# Antibody Fv mutants against ribonuclease P protein component

The target is the ribonuclease P protein component from the Patescibacteria group.

Target sequence: MLPRVNRLNKQKDFEAVFSRGKLKQDSFLLVRGLPNTYEFSRFGFIVSTRVSKKAVARNRLRRQMSEIIRINLKRIKKGFDIVLAARAKLVGVSYKEMEDVLLGLLKNMNIYV

Starting Fv, numbered sequentially along each chain: VH: QVQLVQSGAEVKKPGASVKVSCKASGYTFTDYYMHWVRQAPGQGLEWIGKIDPEDGETHFNQKFEDRATLTVDRSTSTVYMELSSLRSEDTAVYYCAKRQYGALDYWGQGTTVTVSS VL: DIQMTQSPSSLSASVGDRVTITCRTSGNIYGNLAWYQQKPGKAPKLLIYNADWLEDAVPSRFSGSGSGTDYTLTISSLQPEDFATYYCQHGDINSGTFGGGTKVEIK

Folding the sequences together gives this model.
């Protein structure tokens, strides 16, 4: 899946991104991006029970978002901590539609080329 | 099952100090900041400060910086808030609260501190 | 530090009413805003974080909105258990400024 160096692991790192990260969102996804001090970007994925009560469904959405990032990693700017959070409307959206929304938000944030 | 259990009510005289404990359970204690908030009778919520339980690093509201001390005992998953040089204006309910995603998602039950002659 | 101005300071409403509470900030907080409910003698309870994300187990009649410096908490149909004081908070990592609160009372 996503390489280990590109994973946002610590809860306190999520806090920094939530507190001070630049926000872009629509009805499907929320994205926050915060410059870091590394030569690589790190990604965190949030799918709450408000999106789906089924753990299997939540894990599937996380894996889909992670895979979209992995495949497009070379087109995403380095040096950012990025949190991607699903909203309820993302449930039932095709993989291609999810990719378009996700990459579109990163482009609007000026971190995807 | 996240729980924050605080120590009991305190009655103090002006000039004394008070130390309130907050024992955490149900989550990885060192992964999340712990905040302290107080509320004077009939008043709003006032942020005191926070501590990182992993390394003990703190940040305070400037109003309290000279009188408040936050410490942690990682072996018991407990945070302590000490407020010195107490005045009657320090009479309040003191809360600890866990932070996640830019908010205080779990709160202790509160500790009433009464400062009176 | 960002100042938080909450209005109104109190309001009276009936069960079933739509209630709107506002929180204005002295500078852009980029949606980093939480809403809390507090009943007398109880600790505050988180309702909404990140401006419009409902905390788990919070009823869907609660909603948040806003961006920049203007944020709103809405209760679409007030219930008896919703009579309480509501606070907004800027979720900065190194501070935690609260609004002055809004007391919602039964008419």

All structures and binding outcomes here are computed predictions, and none has been tested by experiment.

## The CDR-H3 and CDR-L1 loops

With heavy-chain Q100T, predicted affinity decreases relative to the starting design. Gln100, in CDR-H3, hydrogen-bonds to Gln11 on a target helix, whereas threonine only grazes target Glu15. The shorter side chain probably cannot reach Gln11.

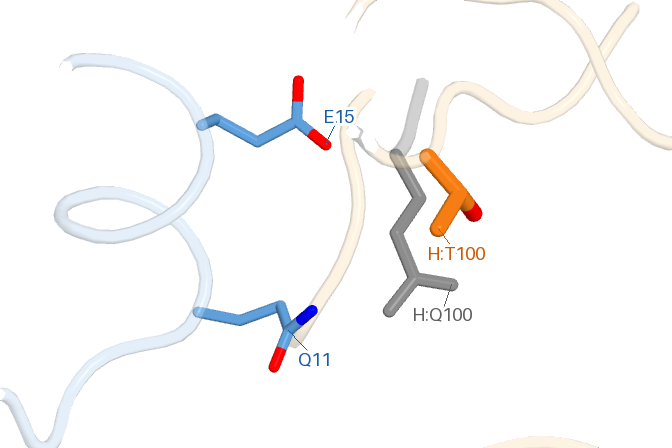
Heavy-chain Q100T beside target Gln11 and Glu15, with the old side chain in gray, the new one in orange and target residues in blue. In every panel, a dashed line is a polar contact in that particular model; the text counts only contacts that most of the models share.

Light-chain Y30D raises predicted affinity greatly and becomes the running best. Tyr30, in CDR-L1, offers only a backbone hydrogen bond to target Arg32. Aspartate keeps this and adds a hydrogen bond to the target's Leu23 backbone, and its charge plausibly suits the basic surroundings. Packing also appears between heavy-chain Tyr33 and target Glu15, light-chain Tyr49 and target Phe18, and light-chain Trp53 and target Arg87.

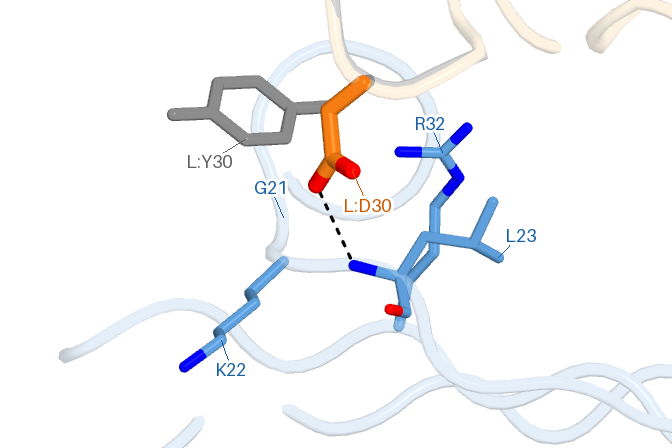
Light-chain Y30D with target Lys22, Leu23 and Arg32.

Heavy-chain R99L leaves predicted binding essentially unchanged and is not kept. Arg99, in CDR-H3, packs against target Glu15, forms a salt bridge with it and hydrogen-bonds to target Ser19. Leucine retains only the packing, while light-chain Ile93 gains contacts with Ser19 and loses one with target Arg20. The salt bridge therefore seems dispensable.

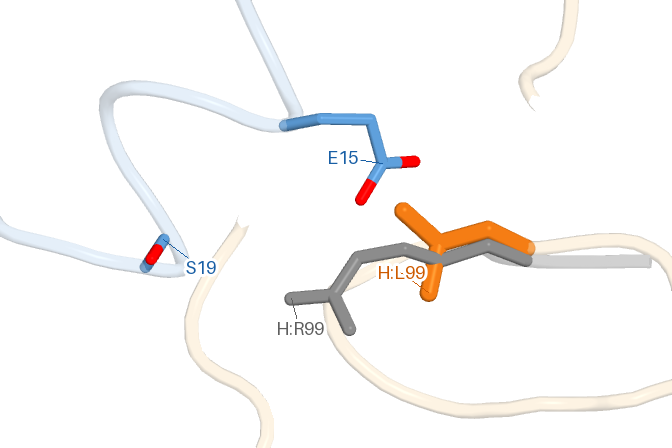
Heavy-chain R99L with target Glu15 and Ser19.

The heavy-chain R99D + light-chain N32L mutant comes out far behind in the prediction. No reliable complex emerges, so its contacts cannot be read. Aspartate would put a negative charge beside target Glu15, and leucine cannot make the side-chain hydrogen bond that Asn32, in CDR-L1, offers the target's Ser19 backbone. Either mutation, or both, could be responsible.

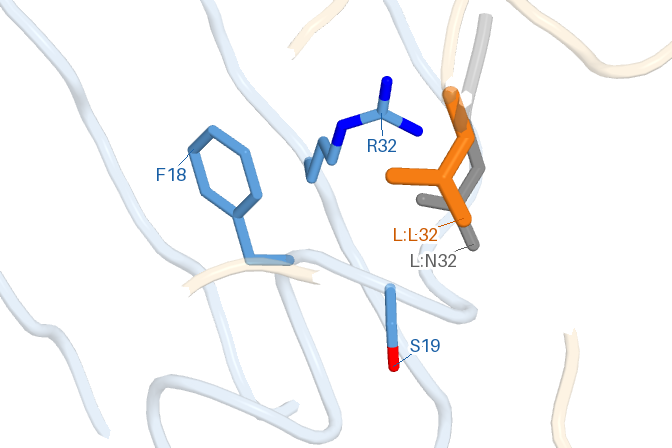
Light-chain N32L with target Phe18, Ser19 and Arg32.

Predicted affinity holds steady with heavy-chain Q100K, and glutamine stays. In the running best, Gln100 now only brushes target Gln11 and Glu15. Lysine likewise skims Glu15 without forming a salt bridge, so little appears to be lost or gained.

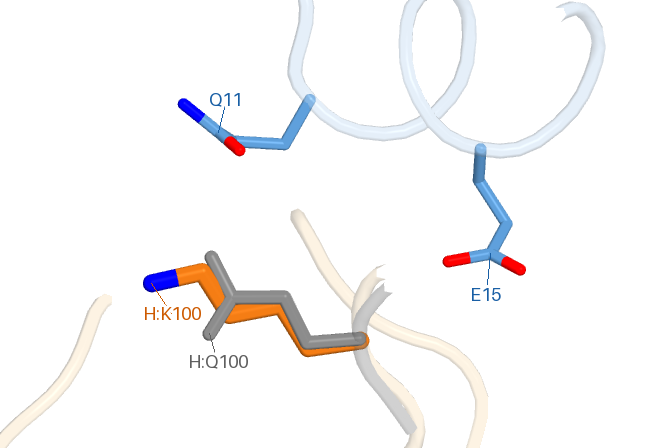
Heavy-chain Q100K with target Gln11 and Glu15.

For heavy-chain Y32L + light-chain N32Q, predicted binding is reduced. Leucine in CDR-H1 rests against target Gln11 as tyrosine does, and glutamine preserves the packing and hydrogen bond that asparagine makes at target Ser19. Heavy-chain Gln100 regains its bond to Gln11, while heavy-chain Tyr33 loses touch with target Glu15. These small shifts do not clearly explain the decline or assign it to either mutation.

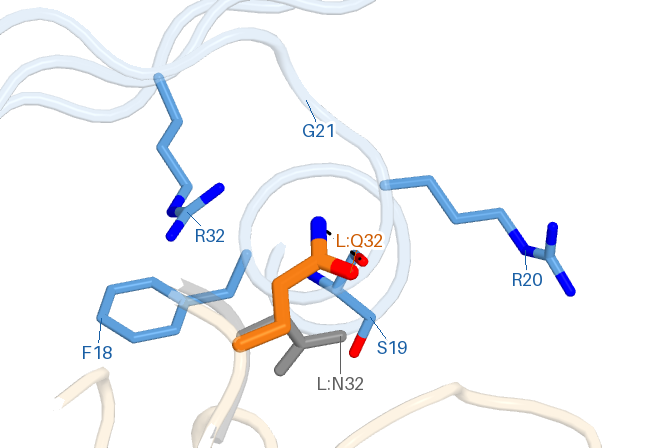
Light-chain N32Q with target Phe18, Ser19, Arg20 and Arg32.

Predicted affinity falls sharply with heavy-chain G102Y + light-chain L54I, and the Fv can no longer be placed on the target with confidence. In the running best, Gly102 of CDR-H3 hydrogen-bonds through its backbone to target Glu15, and Leu54 of CDR-L2 lies against target Arg50. A large ring may not fit where glycine approaches the helix so closely, though a contribution from isoleucine cannot be excluded.

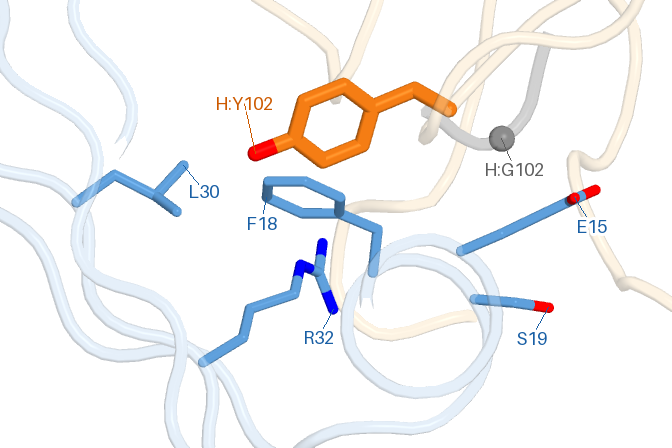
Heavy-chain G102Y with target Glu15, Phe18, Ser19, Leu30 and Arg32.

## The target's strands and the Glu15 helix

Light-chain W53Y is inferior by the computed score. Trp53, in CDR-L2, covers target Leu30 and Ala85, both in strands, and the loop residue Arg87. Tyrosine keeps these contacts and adds a hydrogen bond to the Ala85 backbone, so the contacts alone do not account for the loss. Burying a hydroxyl on this largely nonpolar patch may cost more than the bond returns.

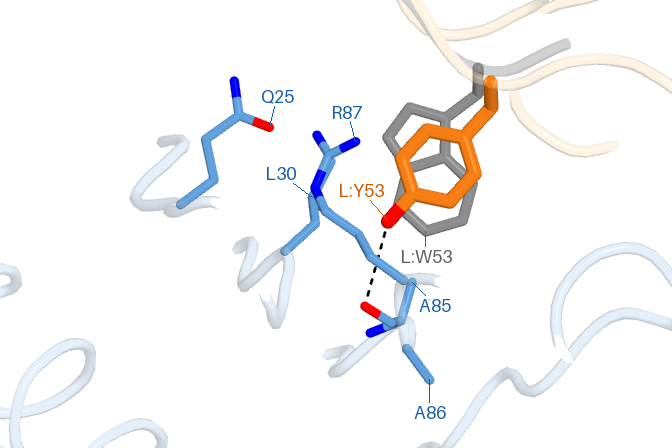
Light-chain W53Y with target Leu30, Ala85 and Arg87.

Heavy-chain R99Q makes no appreciable difference to predicted affinity, and arginine is retained. Glutamine still packs against target Glu15, replaces the salt bridge with a hydrogen bond and gives up the bond to target Ser19. As with leucine, a neutral side chain that reaches Glu15 appears sufficient.

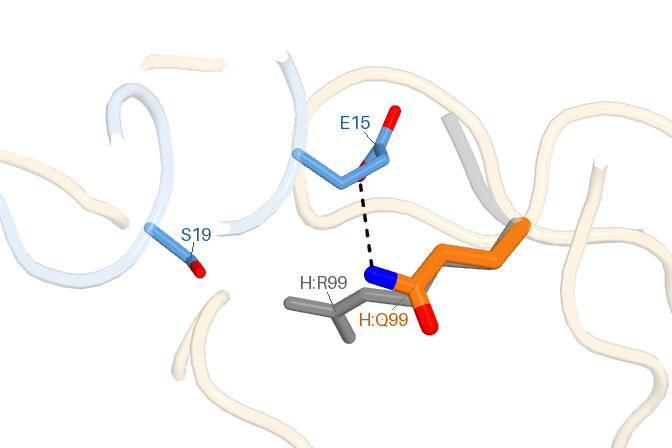
Heavy-chain R99Q with target Glu15 and Ser19.

Predicted affinity increases with light-chain W53F + N94D, and both mutations enter the running best. Phenylalanine covers target Leu30, Ala85 and Arg87 as tryptophan does, without the hydroxyl of tyrosine. In CDR-L3, Asn94 scarcely meets target Arg20, whereas aspartate forms a salt bridge with it. That bridge is a plausible source of the gain, but neither mutation is tested alone.

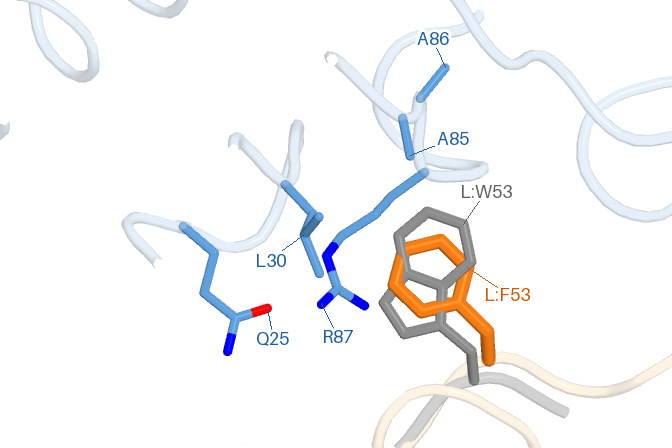
Light-chain W53F with target Leu30, Ala85 and Arg87.

Heavy-chain R99T + light-chain D30V causes a large drop in predicted affinity. Threonine loses the salt bridge and most of the packing that arginine makes with target Glu15. Valine keeps the backbone bond to target Arg32 but loses aspartate's bond to the Leu23 backbone. Heavy-chain Thr30 also loses its backbone bond to target Lys12. Both mutated sites give up contacts, and their shares of the drop are unknown.

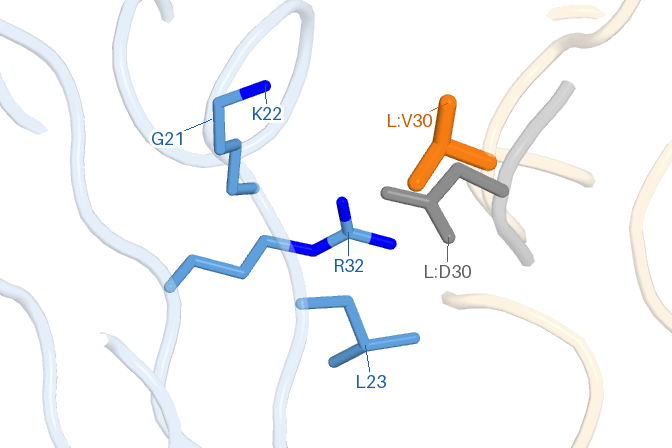
Light-chain D30V with target Lys22, Leu23 and Arg32.

## The CDR-L3 loop and other light-chain positions

Light-chain G96V comes out ahead in the prediction and is carried forward. Neither glycine nor valine at this CDR-L3 position makes lasting contact with the target. Elsewhere, heavy-chain Tyr33 regains its packing against target Glu15 and heavy-chain Arg99 its bond to target Ser19, both lost with the previous accepted mutant, while light-chain Ile93 loses a backbone bond to Ser19. The benefit is presumably indirect, perhaps because valine restricts the loop's flexibility.

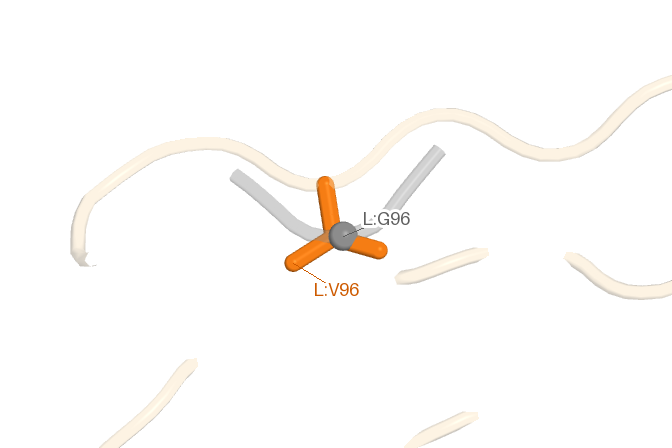
Light-chain G96V, with no target residue near enough to be drawn.

Predicted binding is greatly reduced by heavy-chain R99L + light-chain G91S. Leucine again keeps only arginine's packing against target Glu15. Serine, like Gly91 in CDR-L3, makes only glancing contact with target Ser19, and light-chain Asn32 gains a bond to the target's Phe18 backbone. These contacts do not explain so large a loss. Because R99L alone is neutral in an earlier background, suspicion falls on serine or on the combination, possibly through a change in loop shape.

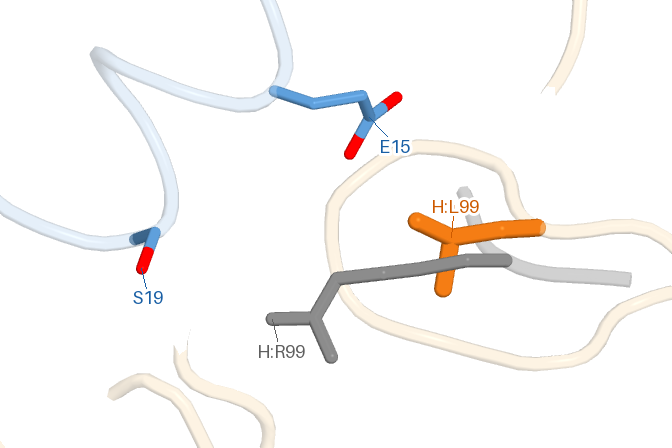
Heavy-chain R99L with target Glu15 and Ser19.

With light-chain E55N, predicted binding is about the same, so glutamate remains. Both residues at this CDR-L2 position hydrogen-bond to target Arg50 through their backbone, which probably explains why the side chain matters little.

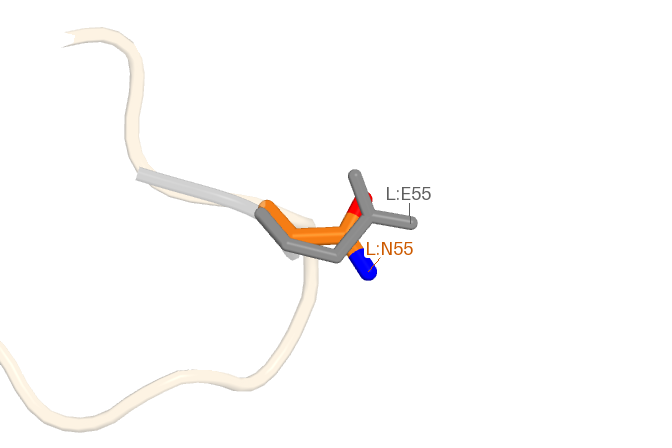
Light-chain E55N, with no target residue close enough to be shown.

Predicted affinity falls with light-chain D52E. Aspartate and glutamate at this CDR-L2 position both form a salt bridge with target Arg87, so no lost contact explains the result. The extra methylene may make the bridge less well aligned or more costly to hold in place.

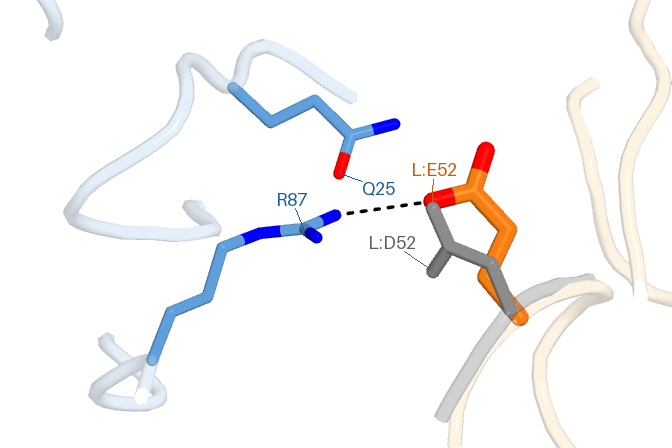
Light-chain D52E with target Gln25 and Arg87.

Light-chain I93K lowers predicted affinity steeply. Ile93, in CDR-L3, sits against Glu15, Ala16 and Ser19 on the target helix, whereas lysine makes only slight contact with Ser19 and Arg20. The flanking light-chain Asp92 and Asp94 both lose their salt bridges to Arg20. Lysine probably does double harm, removing a compact nonpolar contact and placing a positive charge beside the target's arginine.

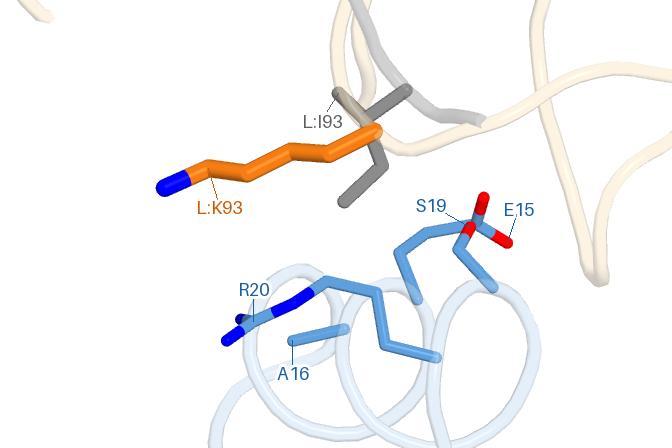
Light-chain I93K with target Glu15, Ala16, Ser19 and Arg20.

Light-chain D30E is level with the running best in the prediction and is not adopted. Glutamate keeps the hydrogen bonds to the target's Leu23 backbone and to Arg32, though it lacks the packing that aspartate now makes against Leu23. Either carboxylate seems able to serve here.

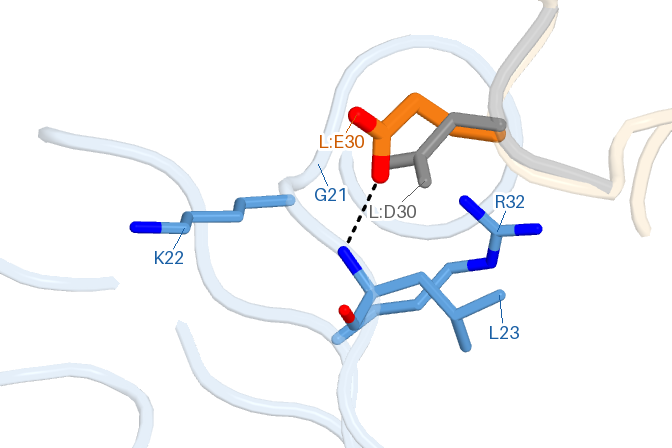
Light-chain D30E with target Lys22, Leu23 and Arg32.

## The resulting interface

The best design overall carries light-chain Y30D + W53F + N94D + G96V and the original heavy chain. Its interface is modelled with confidence, and its predicted affinity is far above that of the starting design.

Final Fv: VH: QVQLVQSGAEVKKPGASVKVSCKASGYTFTDYYMHWVRQAPGQGLEWIGKIDPEDGETHFNQKFEDRATLTVDRSTSTVYMELSSLRSEDTAVYYCAKRQYGALDYWGQGTTVTVSS VL: DIQMTQSPSSLSASVGDRVTITCRTSGNIDGNLAWYQQKPGKAPKLLIYNADFLEDAVPSRFSGSGSGTDYTLTISSLQPEDFATYYCQHGDIDSVTFGGGTKVEIK

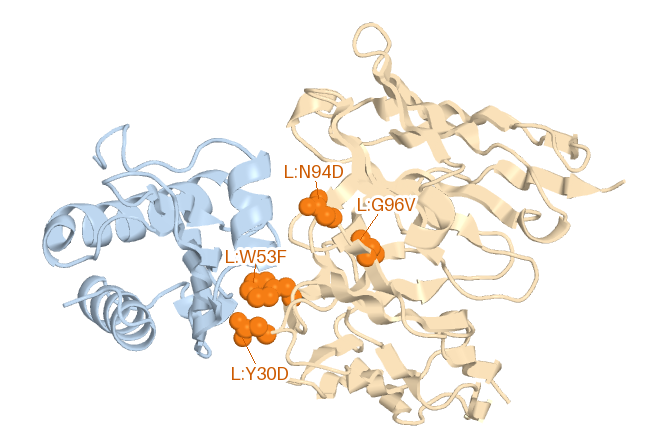
The whole final complex, with the target in pale blue, the binder in pale orange and side chains that differ from the start as orange spheres.

The predictions favor acidic side chains around this target's basic surface. Light-chain position 30 suits aspartate or glutamate, which can bond to the target's Leu23 backbone. Light-chain Asp92 and Asp94 pair with target Arg20, and light-chain position 52 prefers aspartate to glutamate opposite target Arg87. Heavy-chain Asp52 and Glu54 engage target Lys12, although neither is varied.

Between these charges, the predictions favor nonpolar packing: isoleucine at light-chain 93 against the helix, and phenylalanine or tryptophan at light-chain 53 over target Leu30 and Ala85. Heavy-chain Tyr101, also never varied, covers target Phe18 and Ile46. Heavy-chain 99 accepts arginine, leucine or glutamine, all of which pack against target Glu15. Valine is preferred to glycine at light-chain 96, despite having no steady target contact.

The single mutations to avoid, by these predictions, are lysine at light-chain 93, tyrosine at light-chain 53, glutamate at light-chain 52 and threonine at heavy-chain 100. Evidence from double mutants is less certain, but it argues for keeping heavy-chain Gly102 and light-chain Asn32 and Gly91, and against aspartate or threonine at heavy-chain 99.